# A minibinder against ribosome-binding factor A

Ribosome-binding factor A, here from Pseudomonadota, is a bacterial protein that assists maturation of the small ribosomal subunit. The site spans a stretch of β-sheet, its adjoining loops and nearby helices, and an 88-residue binder meets it mainly through helices 3 and 4.

Target sequence: MRSQRQLKVGEALRHALSGLFQRGDIPWPKGFVVPMITISEVTMSPDLRNATVYFLAMGGEGGDATQRVLSKIAGFFRHELAHAVKLRYVPNLVFEADTSLEYADNIERILSDPIVSKDLEMDENISLDPEEDI

Starting binder: DTVIKELLELLRENKFDDPEEAMNKALEILEKHSPSISSRALTIAREIREDALAYFKRNPGLSEESRKQFLYSFFFTLISLIKAGKKQ

Structure prediction before any mutation:
């Protein structure tokens, strides 16, 4: 269960990180085909020392490659967050691809199938909320 | 699903010569149907549009084919957000 402070800090970090990706000052490794990256959620540990940063990636080399690159340059983001937000402790960052939206990669193929409009509605019954079941 | 059908019709009819216009029209469709779309899905969709606009500004030399492929991914991501929001 997340406290109100965890939720507020998480949202503050999400907004700050989104701004960093929009400015384009990120030190991407040479040869990396940079996708469009959107920060979908930031969840905080109870002690606020660790942040899991969920991202969506479109284009480029895919979610797994992007996650590895972001992990390699996580120090850049921590450094920038220290200046962008007024936190007592800047958390360690863990980047994870937001798998709740992975169906987007296959939807072009799915839409080519004449039966698929019903199957998309049926797939909703297979996938559960990515948050913990209650 | 009316929202998804409208997005697909926009995708099929749009020439994508102006990516900003295409993305704006897609968000207009989502906003028109906001009562049937979760608040979280709308928030993320608005962020995706802003991020995509910034991406095109940083990459002005994208080929027509690259712009089209990106816009297909953009539309399909919006559709996935809508379907994920309905599973609650």
């Amino acid at each position: 269960m997340r406290s109100q402070r965890q939720l507020k800090v998480g949202e503050a970090l999400r907004h700050a990180l989104s701004g960093l990706f929009q400015r384009g000052d990120i030190p991407w490794p040479k040869g990396f085909v940079v996708p469009m990256i959107t920060i979908s959620e930031v969840t905080m540990s109870p002690d606020l020392r660790n942040a899991t940063v969920y991202f969506l990636a479109m284009g480029g080399e895919g979610g797994d490659a992007t996650q590895r690159v972001l992990s390699k340059i996580a120090g850049f983001f921590r450094h920038e967050l220290a200046h962008a937000v007024k936190l007592r402790y800047v958390p360690n960052l863990v980047f994870e691809a937001d798998t709740s939206l992975e169906y987007a990669d296959n939807i072009e193929r799915i839409l080519s199938d004449p039966i698929v409009s019903k199957d998309l509605e049926m797939d909703e019954n297979i996938s559960l909320d990515p948050e913990e079941d209650i | 699903d009316t929202v998804i059908k409208e997005l697909l019709e926009l995708l099929r009819e749009n020439k994508f010569d102006d990516p900003e216009e295409a993305m704006n029209k897609a968000l207009e469709i989502l906003e028109k149907h906001s009562p049937s779309i979760s608040s979280r899905a709308l928030t993320i969709a608005r962020e995706i549009r802003e991020d995509a606009l910034a991406y095109f500004k940083r990459n002005p030399g994208l080929s027509e084919e690259s712009r089209k492929q990106f816009l297909y991914s953009f539309f399909f991501t919006l559709i996935s957000l809508i379907k994920a929001g309905k599973k609650q």

Every structure and every effect on binding described here is computed, and none is measured. Each round applies one or more replacements to the incumbent, the best design so far, and is judged against it.

## The binder's N terminus and helix 4

Round 1 makes D1K at a binder loop residue with no steady target contact. When it is modeled, the stability of the complex is essentially unaffected, and the incumbent stays. K1 also finds no partner. The pose shifts, adding packing on target E121 and L111 but losing the salt bridge from binder R40 to target E41.

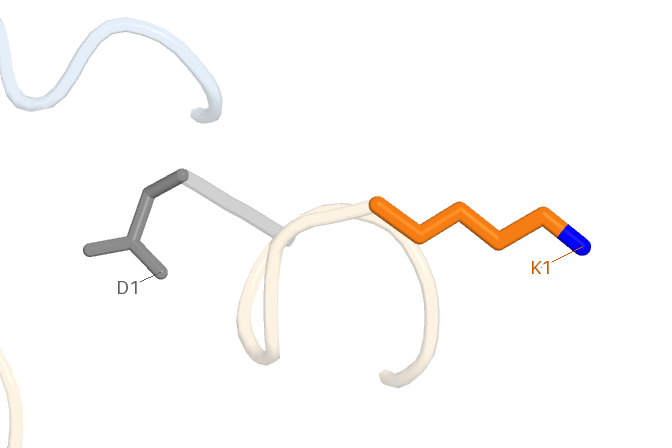
D1K with the old binder laid onto the new pose and no target residue near enough to draw; close-ups show old side chains gray, new ones orange and target residues blue. Throughout, dashed lines are the polar contacts of just the one model drawn; a bond that most other predictions lack is treated as absent in the text.

Round 2 makes S80E in helix 4, where the serine grazes target L101, Y103 and I107. Per the model, binding moves downward, and the replacement is dropped. No reliable pose emerges, so its contacts are unknown. An acidic group may be poorly suited to this largely nonpolar patch.

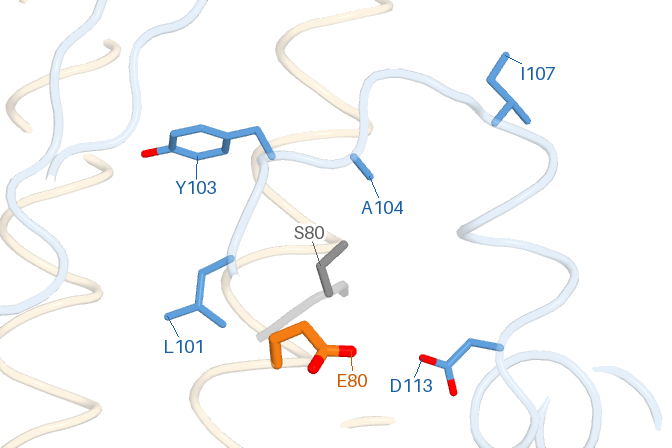
S80E with target L101, Y103, A104, I107 and D113.

Round 3 makes A84K, one turn further along, where the alanine only brushes target L101. Swapped into the incumbent, it greatly boosts predicted binding and is carried forward. K84 hydrogen-bonds to target S100, and the shifted pose brings binder I4, K5 and L8 against target E121. Lysine's length probably lets it reach a polar partner that alanine can neither reach nor bond with.

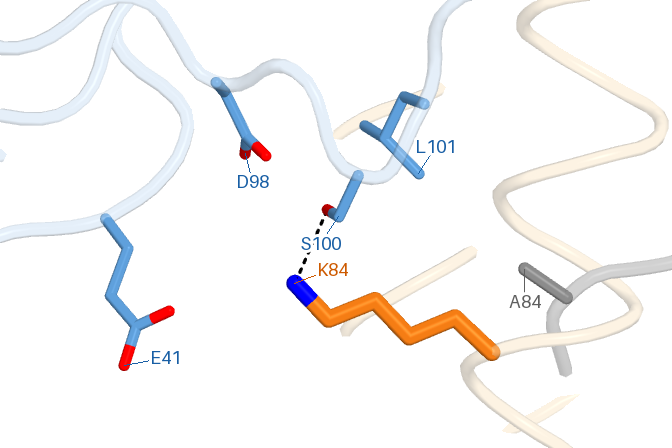
A84K with target E41, D98, S100 and L101.

## Helix 3 and the rim of the site

Round 4 pairs I44L and E50R in helix 3. Binder I44 packs on target R14 and S40, while E50 has no steady contact. The pair seems to help binding in the model, and both replacements join the incumbent. L44 keeps only the S40 contact, and R50 lies against target Q22. Arginine's reach may extend the interface, but neither replacement is tested alone. The pose shifts and the E121 contacts disappear, suggesting that they are dispensable.

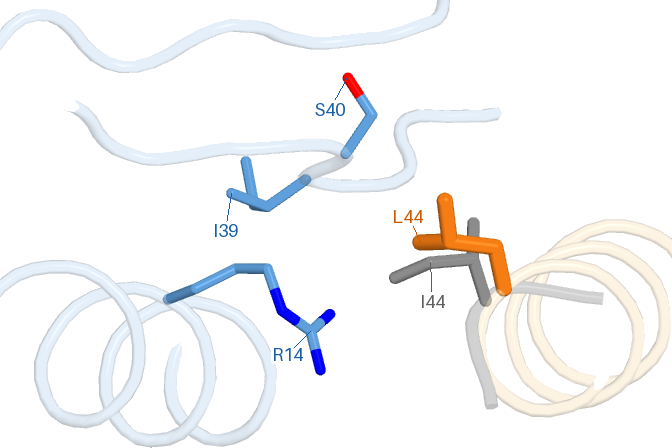
I44L with target R14, I39 and S40.

Round 5 makes T43E, where the binder's threonine is in marginal contact with target R14. When it is modeled, the complex is about as stable as before, and T43 stays. In a shifted pose, E43 forms a salt bridge with target R14 and a hydrogen bond to H15, but also sits near the acidic E11. Attraction and repulsion may cancel on this surface of mixed charge.

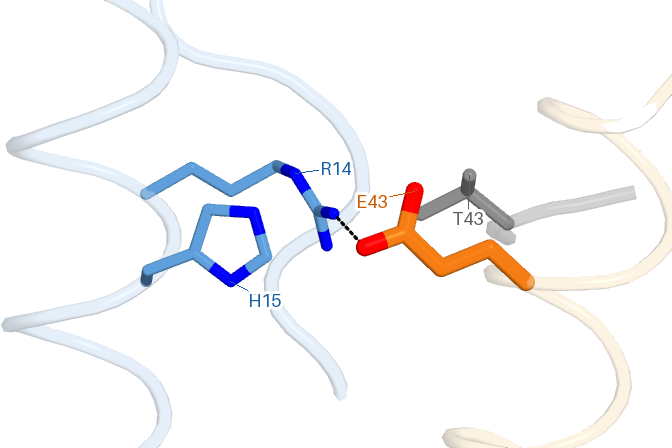
T43E with target R14 and H15.

Round 6 makes K87Q at a helix 4 residue with no lasting target contact. Predicted binding moves neither up nor down, and the incumbent stands. Q87 is equally unengaged. The pose shifts so that binder F76 meets target Y103 and binder K83 pairs with target D113, without evident benefit.

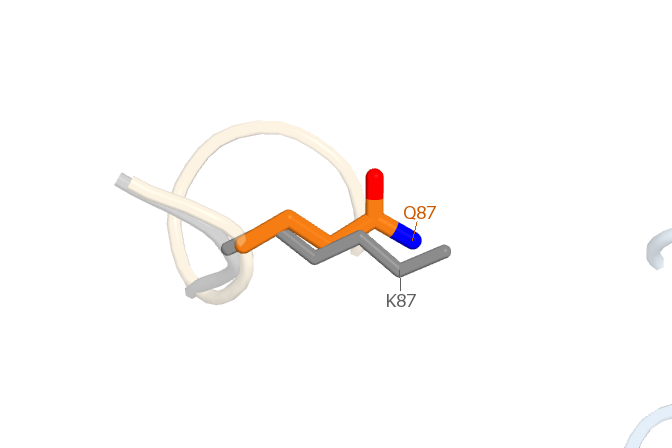
K87Q with the old binder laid onto the new pose and no target residue near enough to draw.

Round 7 makes I48V, shortening a helix 3 side chain that rests on target T38 and L56. The change does not appreciably alter predicted binding and is not kept. V48 retains T38 but loses L56, while binder R50 gains a hydrogen bond to target S18. The L56 contact appears expendable on its own, or is compensated.

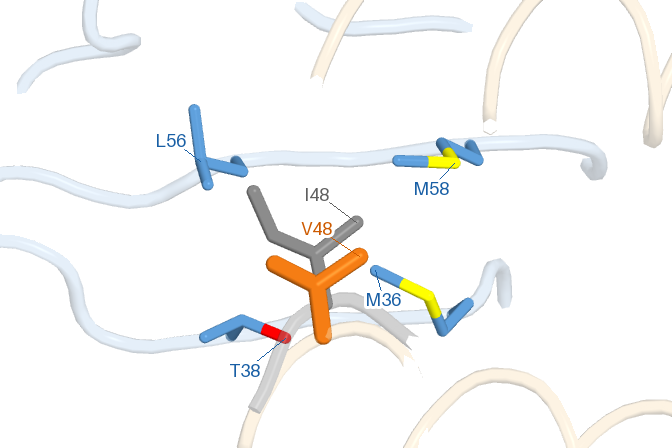
I48V with target M36, T38, L56 and M58.

Round 8 combines D51S and R58K. Binder D51 packs on target M36 and hydrogen-bonds to T38, while binder R58 bonds to the backbone of target V34 and P35. In the model the pair seems to hurt binding severely, and it is discarded. The pose shifts, S51 keeps only the M36 packing, and K58 merely skims target G24. Serine is shorter than aspartate, and lysine lacks arginine's broad hydrogen-bonding head. The lost bonds are a likely cause, though the cost cannot be divided between the replacements.

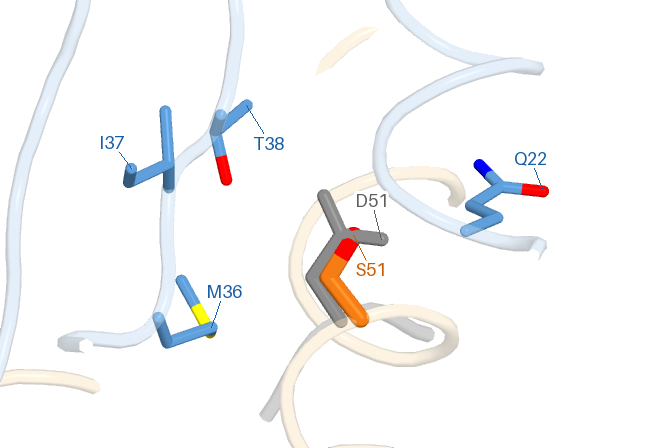
D51S with target Q22, M36, I37 and T38.

## The aromatic contacts and their surroundings

Round 9 combines A22V, at a helix 2 position with no steady target contact, and Y55W, where the binder's tyrosine lies on target P35 and M36. When both are modeled, the complex is neither stabilized nor destabilized, and neither is kept. V22 stays out of the interface, while W55 preserves the tyrosine's contacts and adds target G59. Tyrosine may already cover the useful surface.

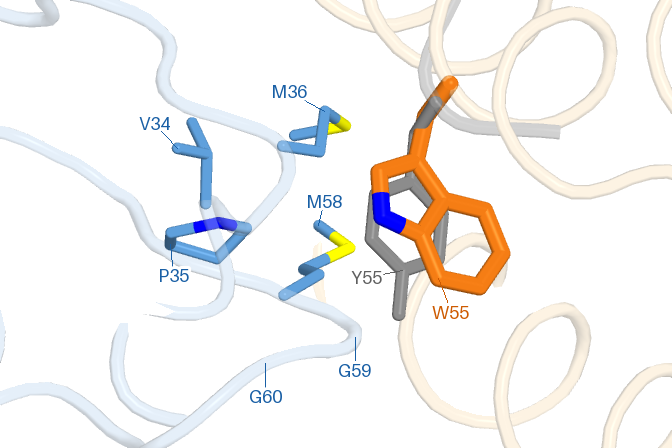
Y55W with target V34, P35, M36, M58, G59 and G60.

Round 10 makes K83R at a helix 4 residue that has no steady partner in the incumbent. Per the model, binding holds level, so K83 remains. R83 only just reaches target D113, probably too fleetingly for the opposite charges to matter.

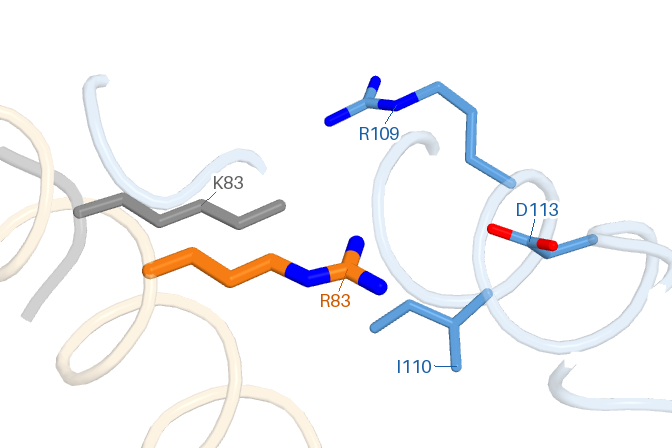
K83R with target R109, I110 and D113.

Round 11 pairs K15D, in a binder loop with no steady target contact, with Y55W, again replacing the ring on target P35 and M36. Swapped into the incumbent, they leave predicted binding much as it was and are set aside. D15 engages nothing, and W55 again adds target G59, reinforcing the view that extra ring area brings little here.

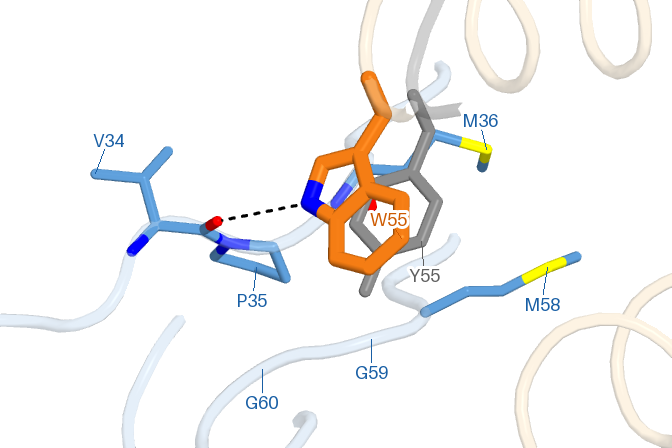
Y55W with target V34, P35, M36, M58, G59 and G60.

Round 12 makes Y72I at a helix 4 residue that does not steadily touch the target. It seems not to matter for predicted binding, and Y72 is retained. I72 makes no contact either, so this aromatic position appears to lie outside the working interface.

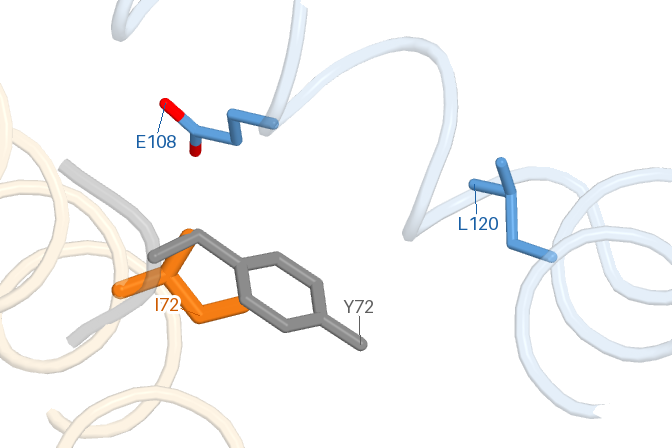
Y72I with target E108 and L120.

Round 13 makes F70M, where the binder's phenylalanine packs on target M36 and M58. When it is modeled, the complex is destabilized, and F70 stays. M70 touches the same methionines, so the list of partners does not explain the loss. A flat, rigid ring may fit them better than a flexible chain does. Elsewhere, binder R40 loses its hydrogen bond to the backbone of target S40, while binder R50 gains one to target S18.

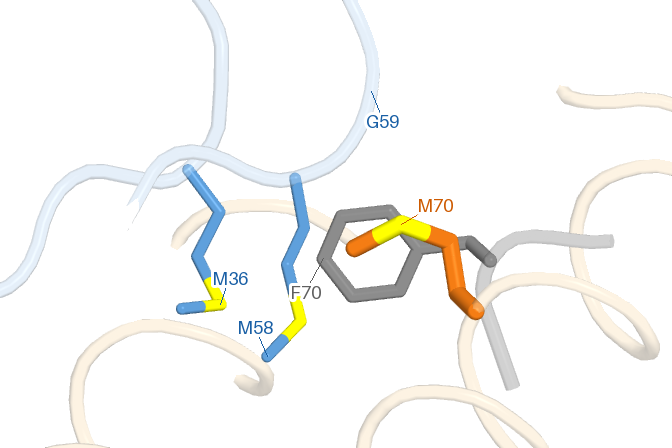
F70M with target M36, M58 and G59.

Round 14 combines F76M and L81E in helix 4. Binder F76 lies against target I107 and L111, and binder L81 against target L101. Predicted binding moves sharply downward, and the pair is rejected. M76 packs on target I107 and I110, while E81 gives up L101 and approaches the acidic target D98. The shifted pose also breaks the links from binder R40 to target E11 and from binder R58 to target P35. Trading hydrophobic packing for charge repulsion is a plausible cause, but F76M may contribute.

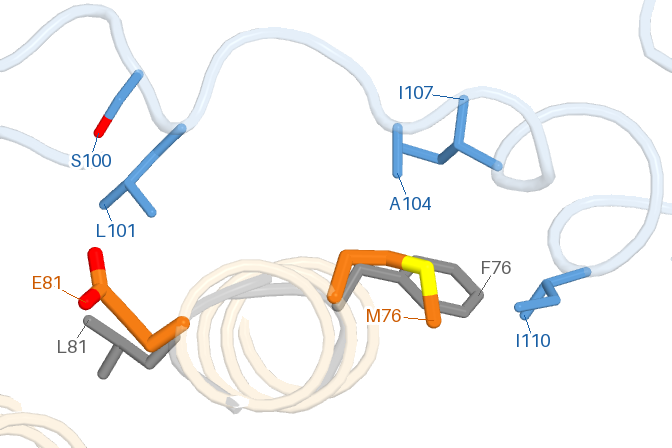
F76M and L81E with the old binder laid onto the new pose, beside target S100, L101, A104, I107 and I110.

## The target's M36–T38 strand and neighboring contacts

Round 15 makes D51F, replacing the binder aspartate that packs on target M36 and bonds to T38. The change strongly impairs predicted binding and is dropped. F51 touches target S18, Q22, M36 and T38 but cannot form the hydrogen bond, and the shifted pose separates binder I48 from target L56. As with D51S, the loss accompanies a missing T38 bond, for which broader packing seems no substitute.

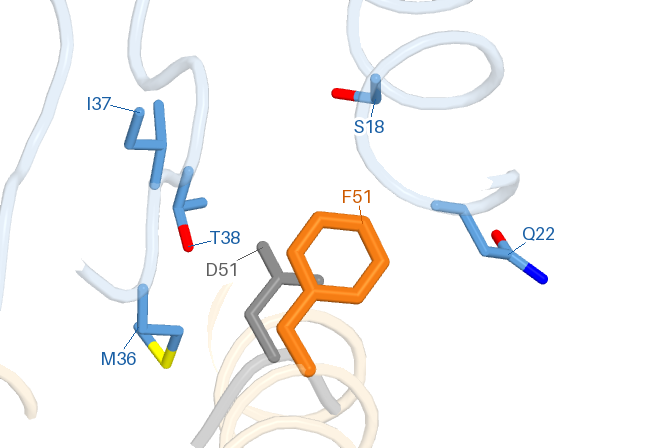
D51F with target S18, Q22, M36, I37 and T38.

Round 16 makes Y55F, removing the hydroxyl from the binder ring on target P35 and M36. The model suggests that this hardly matters for binding, and Y55 stays. F55 keeps the same contacts, while a shift in pose moves the salt bridge of binder R40 from target E11 to E41. Together with Y55W, this implies that the ring counts for more than its polar group.

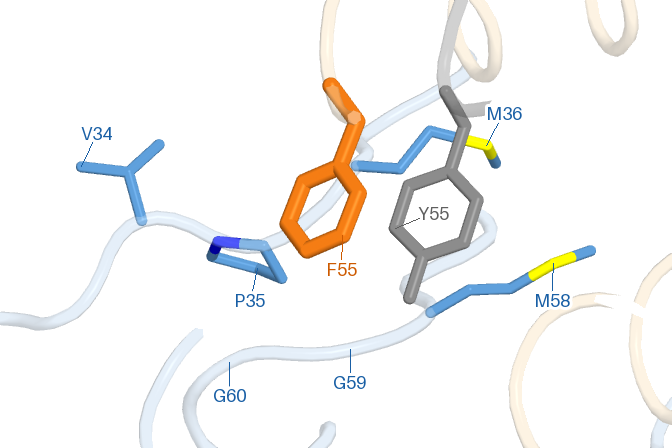
Y55F with target V34, P35, M36, M58, G59 and G60.

Round 17 combines F70G and S80D. Binder F70 covers target M36 and M58, and S80 now rests on target L101. When they are modeled, the complex is greatly destabilized, and neither is kept. G70 scarcely reaches M36, while D80, in a shifted pose, packs on target L101 through Y103 and hydrogen-bonds to the backbone of E102, Y103 and A104. Glycine removes the ring and tends to weaken helices, which may outweigh those bonds. However, S80E also fared poorly, so the acid may share the blame.

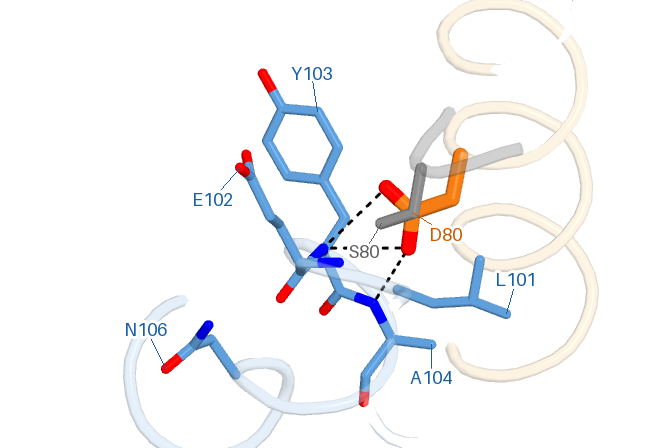
S80D with target L101, E102, Y103, A104 and N106.

Round 18 makes D51N, again at the binder residue that contacts target M36 and T38. Per the model, binding stays about level, and the incumbent is retained. The pose shifts, but N51 keeps the M36 packing and the T38 hydrogen bond, and adds a bond to the backbone of target I37. Set beside serine and phenylalanine, asparagine suggests that size and hydrogen bonding matter here more than charge.

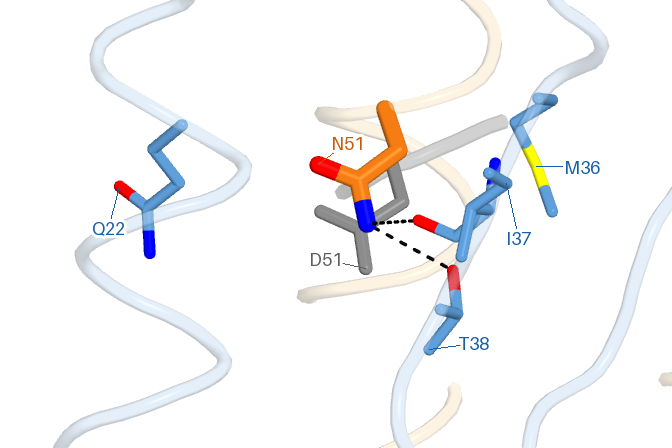
D51N with target Q22, M36, I37 and T38.

## The whole interface

The best design is the incumbent from round 4, carrying I44L, E50R and A84K. Its interface is modeled with confidence, and its predicted binding is far better than that of the starting binder.

Final binder: DTVIKELLELLRENKFDDPEEAMNKALEILEKHSPSISSRALTLAREIRRDALAYFKRNPGLSEESRKQFLYSFFFTLISLIKKGKKQ

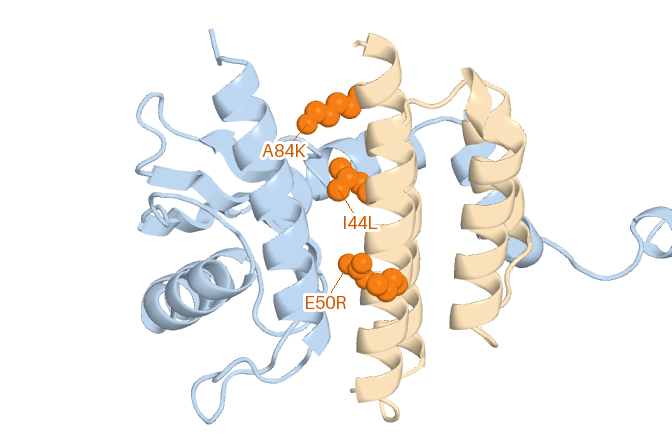
The final complex, with the target pale blue, the binder pale orange and side chains that differ from the start as orange spheres.

On helix 3, the predictions favor aspartate or asparagine at binder position 51 to bond with target T38, and an aromatic ring at 55 over target P35 and M36. Isoleucine or valine serves at 48. L44 and R50 are favored as a pair, and R58 is worth retaining for its bonds to the target backbone, although it is never varied alone.

On helix 4, they favor phenylalanine at 70 against target M36 and M58, and lysine at 84 to reach target S100. A small neutral residue at 80 and the hydrophobic F76 and L81 suit the patch formed by target L101, I107 and L111, though the evidence for 76 and 81 is joint.

The predictions argue against losing the T38 hydrogen bond, removing the ring at binder position 70, or placing acidic side chains at 80 or 81. Replacements outside the interface, and extra contacts along its rim such as those of E43 or W55, bring no expected gain in binding.